Substitutions in a nanobody directed against a terminase small subunit

The nanobody covered a largely helical surface of its target, the terminase small subunit protein from Alphaproteobacteria. This surface combined hydrophobic and charged side chains and included a short loop.

Target sequence: MAAERPTLFSETLAAEICRRLADGELLCDICRPTRMPSRDTVRRWQNENGPFRGQYAVARDQQADALAEEAVHIARNAEAGTVSMCKLQIETIKWLTAKIAPKRYGEKAVPEAAPAEASIGDAIEKGRERVARLRMGGG

Starting nanobody sequence: QVQLQESGGGLVQAGGSLRLSCAASGNTRSIIFMGWYRQAPGKEREFVAGIADGDTRYADSVKGRFTISRDNAKNTVYLQMNSLKPEDTAVYYCAALSFTNIRFYWGQGTQVTVSS

Backbone model:
Amino acid sequence: MAAERPTLFSETLAAEICRRLADGELLCDICRPTRMPSRDTVRRWQNENGPFRGQYAVARDQQADALAEEAVHIARNAEAGTVSMCKLQIETIKWLTAKIAPKRYGEKAVPEAAPAEASIGDAIEKGRERVARLRMGGG
Amino acid sequence: QVQLQESGGGLVQAGGSLRLSCAASGNTRSIIFMGWYRQAPGKEREFVAGIADGDTRYADSVKGRFTISRDNAKNTVYLQMNSLKPEDTAVYYCAALSFTNIRFYWGQGTQVTVSS
Repeated sequence: MAAERPTLFSETLAAEICRRLADGELLCDICRPTRMPSRDTVRRWQNENGPFRGQYAVARDQQADALAEEAVHIARNAEAGTVSMCKLQIETIKWLTAKIAPKRYGEKAVPEAAPAEASIGDAIEKGRERVARLRMGGG
Repeated sequence: QVQLQESGGGLVQAGGSLRLSCAASGNTRSIIFMGWYRQAPGKEREFVAGIADGDTRYADSVKGRFTISRDNAKNTVYLQMNSLKPEDTAVYYCAALSFTNIRFYWGQGTQVTVSS
């Protein structure tokens, strides 16, 4: 018998998807094996199942938070010889976090009830300013 | 550990086209971003194009001329470069971001030279 992709909502598969997203896997990779639902099926499950939509959003927020923390670390540890590379890495991470968690890291900031986001944003901006000073200051 | 291998560089006349490839190997499950960066002689490395889970981003200087794509296996990313200009001359580097240790990996680069 040919293997068929799941199309009916499964709490077990939904939980696996959320766990793997939080661990950093891409949805396209999670969905590649035929034992997993397609990406379109996962989108439909989100539209039809509020608890899953919430769990999915939490998993994406966790992924984005880990990336934002690393951007802060990169900015704090930039040196004159690495400043240009650190800038490129931080810019890539910022783009990723905005795509992964648009409510938390997008252009429309989440309300002030999330102060960690504001702190991370400030640290990223201070890192960019430090990098700019290093390049202007010369060595 | 992720290893990246670029290919497809070369010499081309202005207005021509090239297609770059970047093959990833090693622990590729955790790759959440792949992209292309370039460095012209005497200049700093700059972003060209990137792809993450189907979302793409382009530098303003290449929009409409360059297209990034990733194959179904996700281990290879491509950069289709059309309407090439002499100012596109650079070493092009593939990069990948692994979520396992939130670390960037870089290829050795491939030379693209656009003659007038």

All structures and binding effects described here were computed, and none was measured. Residues were numbered sequentially along each chain, without an antibody numbering scheme. Each mutant was made from and compared with the template, meaning the best design up to that point.

(1) Leucine was put in place of Phe99, a CDR3 residue that lay against target Asp23, Gly24, Gln63, Ala66 and Leu67. Grafting it onto the template left the predicted grip about the same, and it was not kept. Leucine still reached target Gly24, Gln63 and Leu67, suggesting that a smaller hydrophobic side chain could do much of the ring's work.

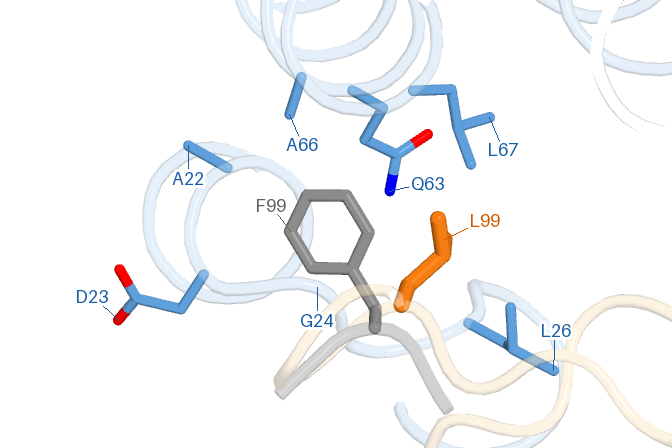
Leucine (orange) in place of binder Phe99 (gray), with target residues in blue, including Gly24, Gln63 and Leu67. Only one of the repeated predictions is pictured each time, with dashes for its possible hydrogen bonds; only those that persist from model to model count as bonds in the text.

(2) Asparagine replaced the same Phe99, which spanned the target's loop at Gly24 and its helix at Leu67. In the model, this appeared to impair binding. Asparagine touched only target Gly24, forming a backbone hydrogen bond that probably could not repay the lost hydrophobic contact with the helix.

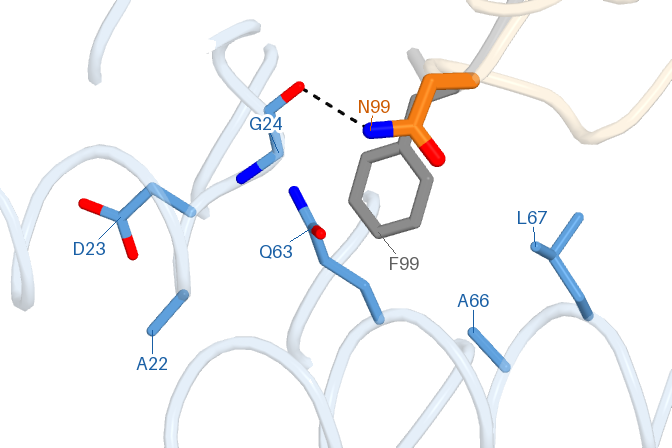
Asparagine in place of binder Phe99, with target Asp23, Gly24, Gln63 and Leu67.

(3) This mutant carried isoleucine in place of both Arg57, which rested on target Trp95, and Phe104, which contacted target Gln89, Thr92 and Ile93. The main finding was a greatly weakened predicted interaction. The nanobody could not be placed reliably on the target, so no new contacts could be assigned, and the two effects were not separated.

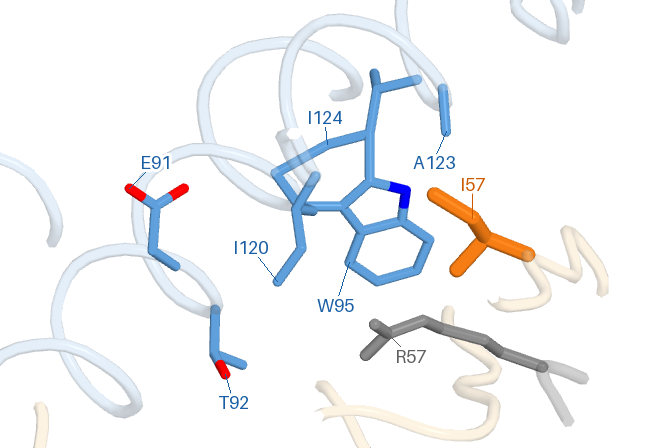
Isoleucine in place of binder Arg57, with target Glu91, Thr92 and Trp95.

(4) Serine was put in place of Thr100 and glycine in place of Asn101, two CDR3 residues without persistent target contacts. The mutant was predicted to bind much as the template did and was not adopted. Neither new residue engaged the target steadily, which probably explained the tolerance.

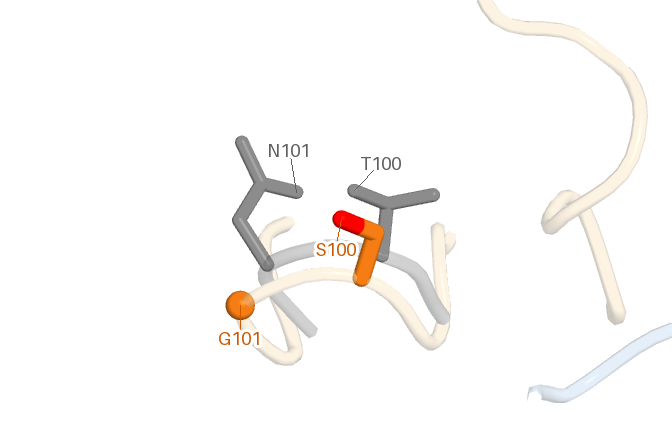
Serine and glycine in place of binder Thr100 and Asn101, with no target residue near enough to be shown.

(5) Tryptophan in place of Asp53 was combined with leucine in place of Phe99. The aspartate, in CDR2, had touched target Leu26, hydrogen-bonded to the Cys28 backbone and formed a salt bridge with Arg39, while the phenylalanine had covered the target patch around Gly24 and Leu67. Adding this pair to the template loosened its modelled grip. Tryptophan lay against target Lys99 and Ile100, and leucine made the same contacts as in mutant 1. Because leucine alone had been tolerated, loss of the aspartate's polar contacts was the likelier cause.

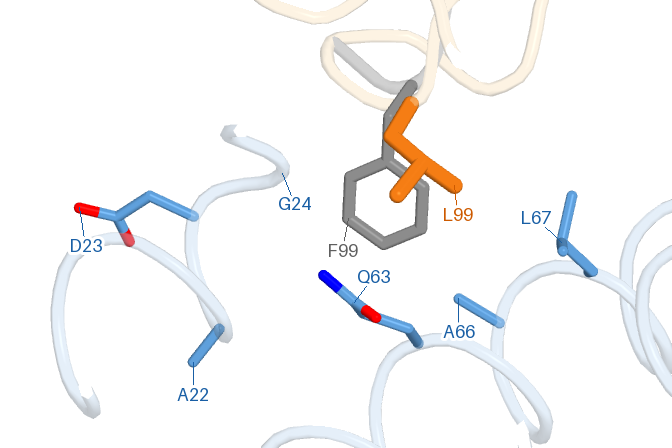
Leucine in place of binder Phe99, with target Gly24, Gln63, Ala66 and Leu67.

(6) Serine replaced Thr56, which only grazed target Trp95, and asparagine replaced Phe104, which sat on target Gln89, Thr92 and Ile93. Together they appeared to impair predicted binding severely. No dependable model of the complex emerged. Exchanging an aromatic ring for a small polar group was a plausible cause, although it was not tested alone.

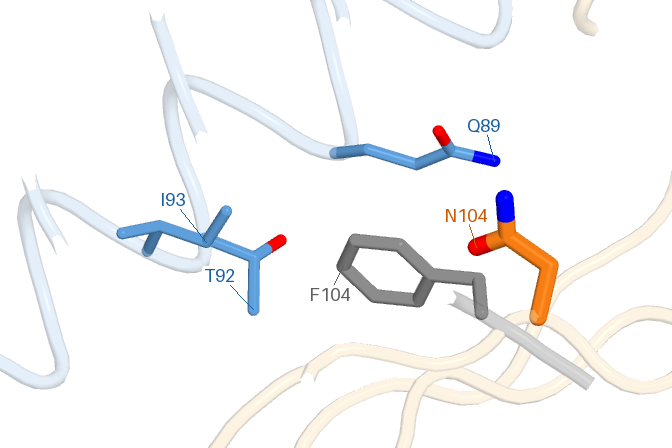
Asparagine in place of binder Phe104, with target Gln89, Thr92 and Ile93.

(7) Tryptophan was introduced alone in place of Asp53, the partner of target Leu26, Cys28 and Arg39. Its predicted effect was to weaken the interaction. The indole met target Leu26, Leu96 and Ile100, while binder Asp55 lost contact with target Trp95. The added hydrophobic contact apparently did not make up for the missing salt bridge and hydrogen bonds.

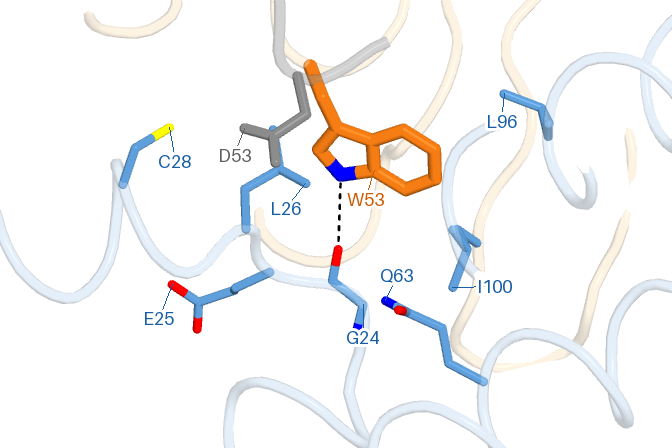
Tryptophan in place of binder Asp53, with target Leu26, Cys28, Leu96 and Ile100.

(8) Threonine was put in place of Ser30, a CDR1 residue that brushed target Gly24, and aspartate in place of Gly54, which had no consistent contact. The mutant was predicted to bind better and became the template. Threonine sat more fully against target Gly24, and the new aspartate formed a salt bridge with target Arg39. Binder Asp53 also gained packing against target Cys28, although binder Arg70 came near the like-charged target Arg32. The added methyl group, the added charge or both could have produced the gain.

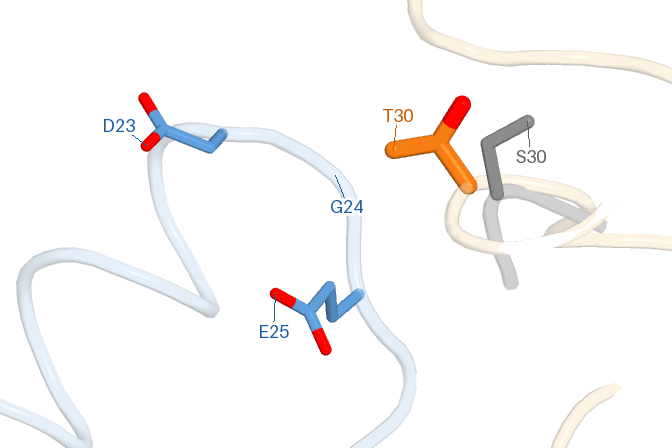
Threonine in place of binder Ser30, with target Asp23, Gly24 and Glu25.

(9) Tryptophan replaced Phe99, which still contacted target Asp23, Gly24, Gln63, Ala66 and Leu67. Grafting the larger ring onto the template loosened its predicted grip. Tryptophan kept those contacts and added a hydrogen bond to the target Asp23 backbone. However, binder Arg29 lost its packing against target Glu25, and binder Thr30 and Ile32 lost theirs against target Gly24, suggesting that the bulk displaced CDR1.

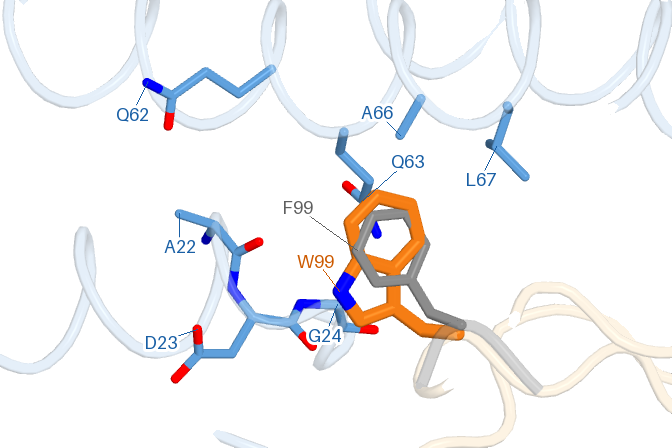
Tryptophan in place of binder Phe99, with target Asp23, Gly24, Gln63 and Leu67.

(10) Leucine was put in place of Phe33, which lay on target Thr92, Trp95 and Leu96, and valine in place of Leu97, which lightly touched target Leu67, Ile93 and Leu96. In the computation, the pair appeared to impair binding greatly, and the binding orientation became uncertain. Shrinking both side chains may have left this hydrophobic surface poorly covered, but their individual contributions were unknown.

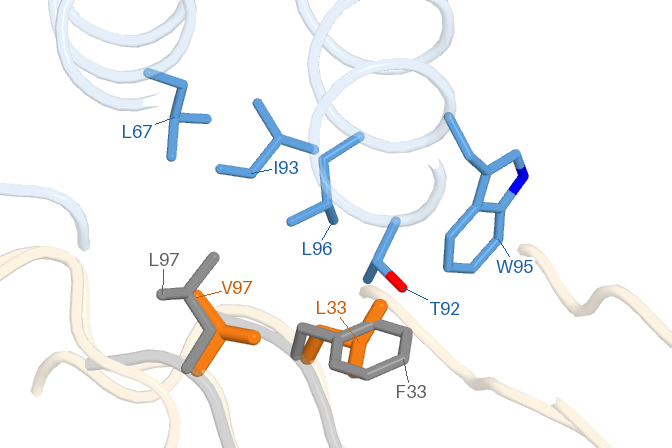
Leucine and valine in place of binder Phe33 and Leu97, with target Leu67, Thr92, Ile93, Trp95 and Leu96.

(11) Tryptophan in place of Asp53 was tested on the current template, where the aspartate touched target Leu26 and Cys28, hydrogen-bonded to the latter's backbone and paired with target Arg39. The result was a far weaker predicted interaction. As in mutant 7, tryptophan traded these polar bonds for contact with target Leu26, Leu96 and Ile100. Binder Arg70 moved away from target Arg32 but also lost a salt bridge with target Asp29, which may have added to the cost.

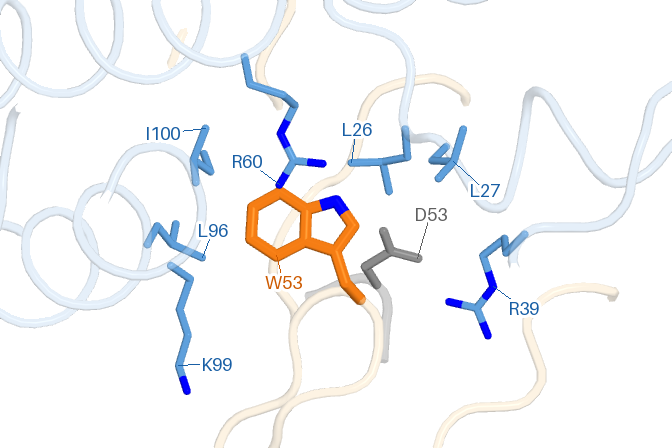
Tryptophan in place of binder Asp53, with target Leu26, Arg39, Leu96 and Ile100.

(12) Glutamine replaced Asp55, which lay against target Trp95 and Lys99, and threonine replaced Phe104, which covered target Gln89, Thr92 and Ile93. These substitutions were predicted to make the nanobody bind worse. Glutamine preserved the aspartate's packing, whereas threonine only skimmed target Gln89. The contacts thus pointed to the missing ring, although the removed charge could also have mattered.

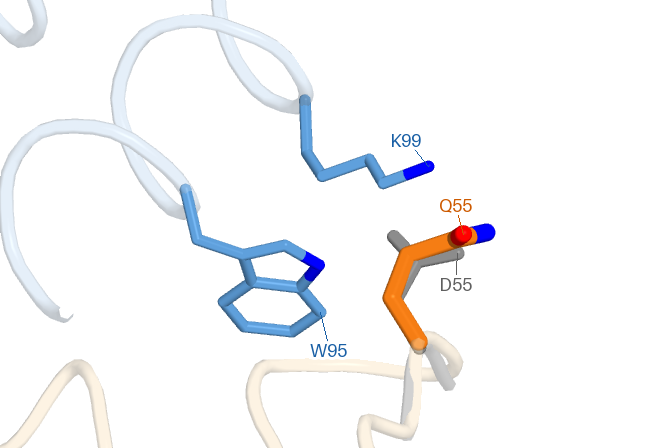
Glutamine in place of binder Asp55, with target Trp95 and Lys99.

(13) Glutamate was put in place of Asp53, which engaged target Leu26, Cys28 and Arg39, and glycine in place of Asn101, which had no stable contact. Adding both improved the modelled grip, and this mutant became the template. Glutamate kept the Arg39 salt bridge, formed another with target Arg60 and hydrogen-bonded to the backbones of target Leu27 and Cys28. Its longer reach with the same charge was the likely explanation, since glycine again made no steady contact, but glutamate was not tested alone.

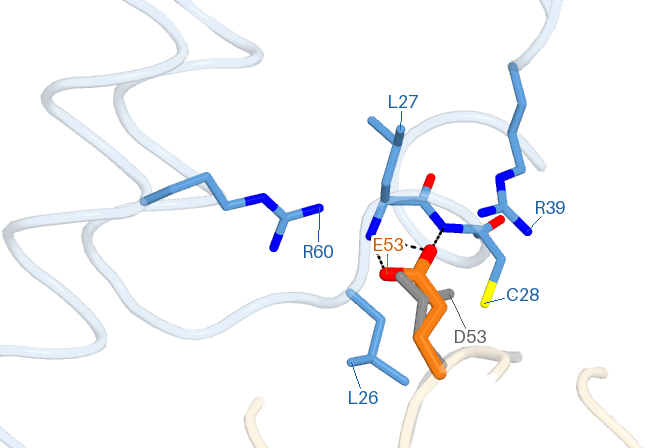
Glutamate in place of binder Asp53, with target Leu26, Leu27, Cys28, Arg39 and Arg60.

(14) Glycine replaced Ala52, which touched target Trp95, and isoleucine replaced Phe104, which rested on target Gln89, Thr92 and Ile93. The combination appeared to reduce predicted binding sharply, and no trustworthy arrangement of the complex was obtained. Branched isoleucine may have fitted poorly where the flat ring had been, and glycine may have cost packing or rigidity in CDR2.

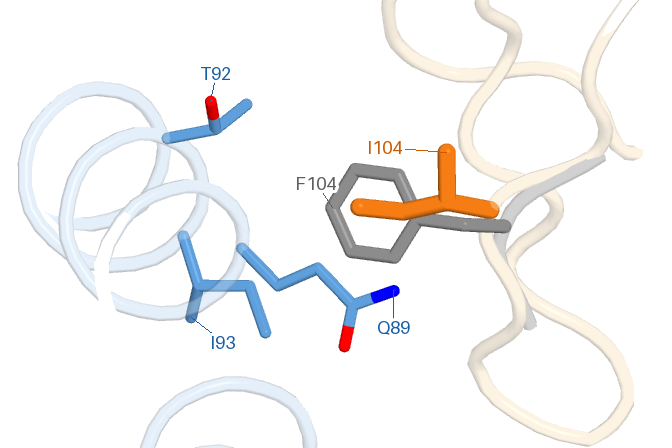
Isoleucine in place of binder Phe104, overlaid on the template's pose, with target Gln89, Thr92 and Ile93.

(15) Tyrosine was put in place of Phe33, the CDR1 residue lying on target Thr92, Trp95 and Leu96. It left the predicted interaction essentially unchanged and was not carried forward. Tyrosine contacted the same residues, suggesting that the ring supplied the packing and the hydroxyl added little.

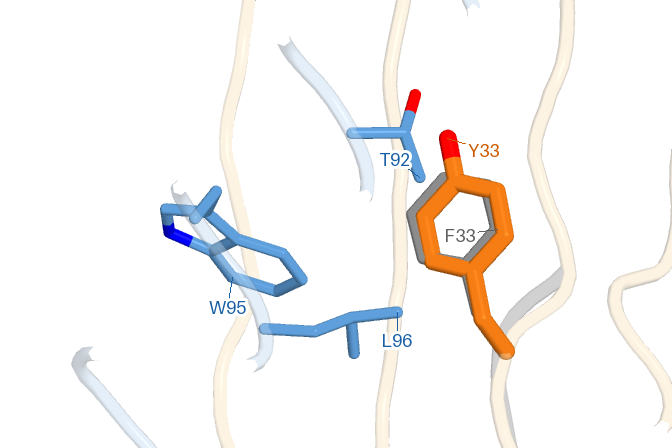
Tyrosine in place of binder Phe33, with target Thr92, Trp95 and Leu96.

(16) Tyrosine replaced Ala52, whose only partner had been target Trp95. The mutant was predicted to bind better and became the template. The ring reached target Leu26, Trp95, Leu96, Lys99 and Ile100, and the residue hydrogen-bonded to target Arg60, which gave up its salt bridge with binder Glu53. Filling a largely hydrophobic space left open by alanine probably outweighed that loss.

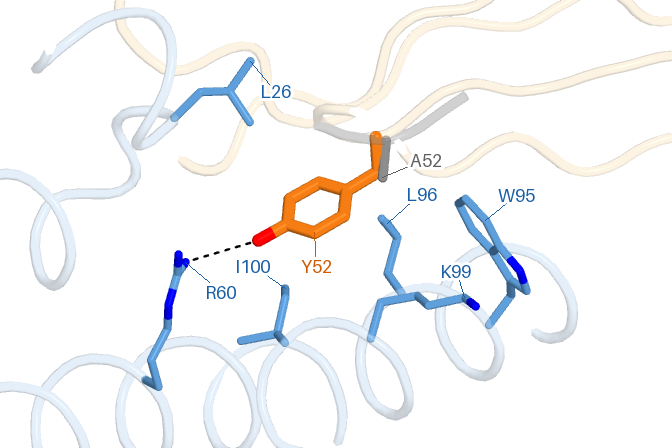
Tyrosine in place of binder Ala52, with target Leu26, Arg60, Trp95, Leu96, Lys99 and Ile100.

(17) Alanine was put in place of Leu97, in marginal contact with target Leu67, Ile93 and Leu96, and histidine in place of Phe104, seated on target Gln89, Thr92 and Ile93. Grafting the pair onto the template greatly loosened its predicted grip. The complex was too uncertain for contacts to be read. Histidine may have been too polar for this patch, or alanine too small to support CDR3.

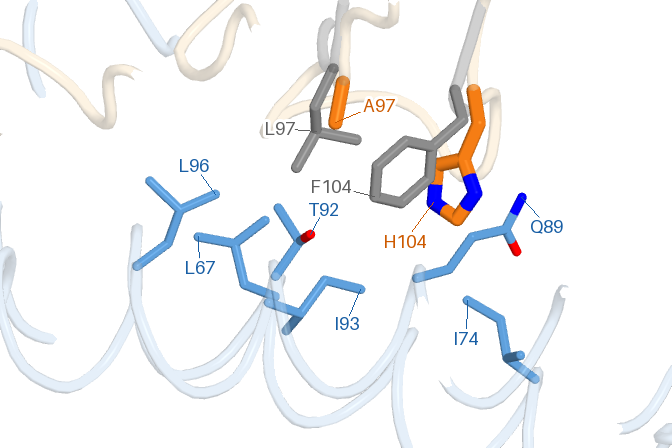
Alanine and histidine in place of binder Leu97 and Phe104, overlaid on the template's pose, with target Leu67, Gln89, Thr92, Ile93 and Leu96.

(18) Isoleucine replaced Leu97, which grazed target Leu67, Ile93 and Leu96, and threonine replaced Phe99, which bridged the target's Gly24 loop and Leu67 helix. In the model, these substitutions appeared to impair binding. Isoleucine still touched the target only lightly. Threonine contacted target Gly24 and hydrogen-bonded to the Asp23 backbone but no longer reached the helix, and binder Ile32 shifted from target Leu26 and Leu67 to Gln63 and Ile100. The resemblance to mutant 2 suggested, without proving, that the small polar residue was responsible.

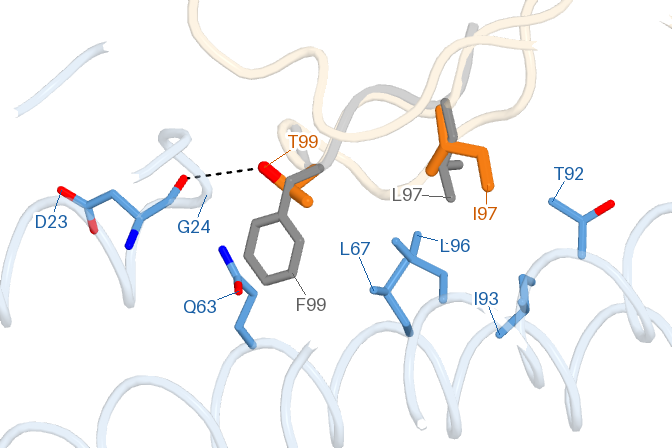
Isoleucine and threonine in place of binder Leu97 and Phe99, with target Asp23, Gly24, Leu67, Ile93 and Leu96.

The best design overall was mutant 16, with threonine in place of Ser30, tyrosine in place of Ala52, glutamate in place of Asp53, aspartate in place of Gly54 and glycine in place of Asn101. It was predicted to bind far better than the starting nanobody, and its interface was modelled with confidence.

Final nanobody sequence: QVQLQESGGGLVQAGGSLRLSCAASGNTRTIIFMGWYRQAPGKEREFVAGIYEDDTRYADSVKGRFTISRDNAKNTVYLQMNSLKPEDTAVYYCAALSFTGIRFYWGQGTQVTVSS

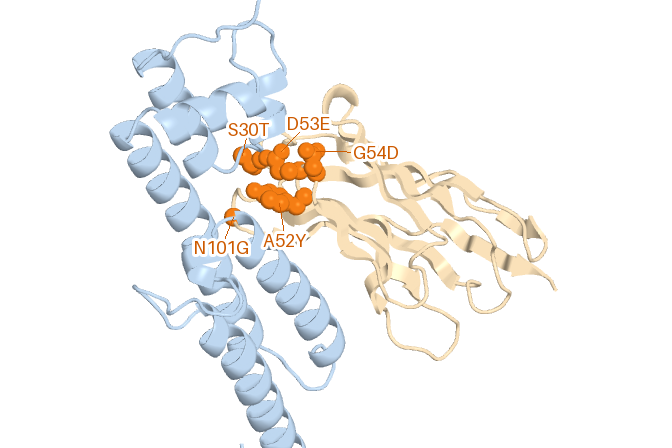
The whole final complex, with the target in pale blue, the binder in pale orange and the side chains that differ from the start as orange spheres.

Taken together, the predictions favored hydrophobic cover for the target's helices and acidic residues facing its Arg39. In CDR2, they favored tyrosine at position 52, between target Leu26 and Trp95, and a carboxylate at 53 that could engage both Arg39 and the target backbone around Cys28. Glutamate at 53, aspartate at 54 and threonine at 30 belonged to favorable pairs and were never isolated. Binder positions 100 and 101 tolerated smaller residues. Framework residues Tyr37, Arg45 and Trp106 covered the target around Met85 and Leu88 but were not varied.

Binder positions 33, 99 and 104 carried much of the remaining modelled packing. The predictions favored phenylalanine or tyrosine at 33, phenylalanine or leucine at 99, and phenylalanine at 104, where every replacement fared worse, though always alongside a second substitution. They disfavored tryptophan at 53 or 99, small polar residues at 99, and shrinking Leu97 together with an aromatic contact residue. At position 99, a new hydrogen bond was not predicted to help when it came at the expense of packing.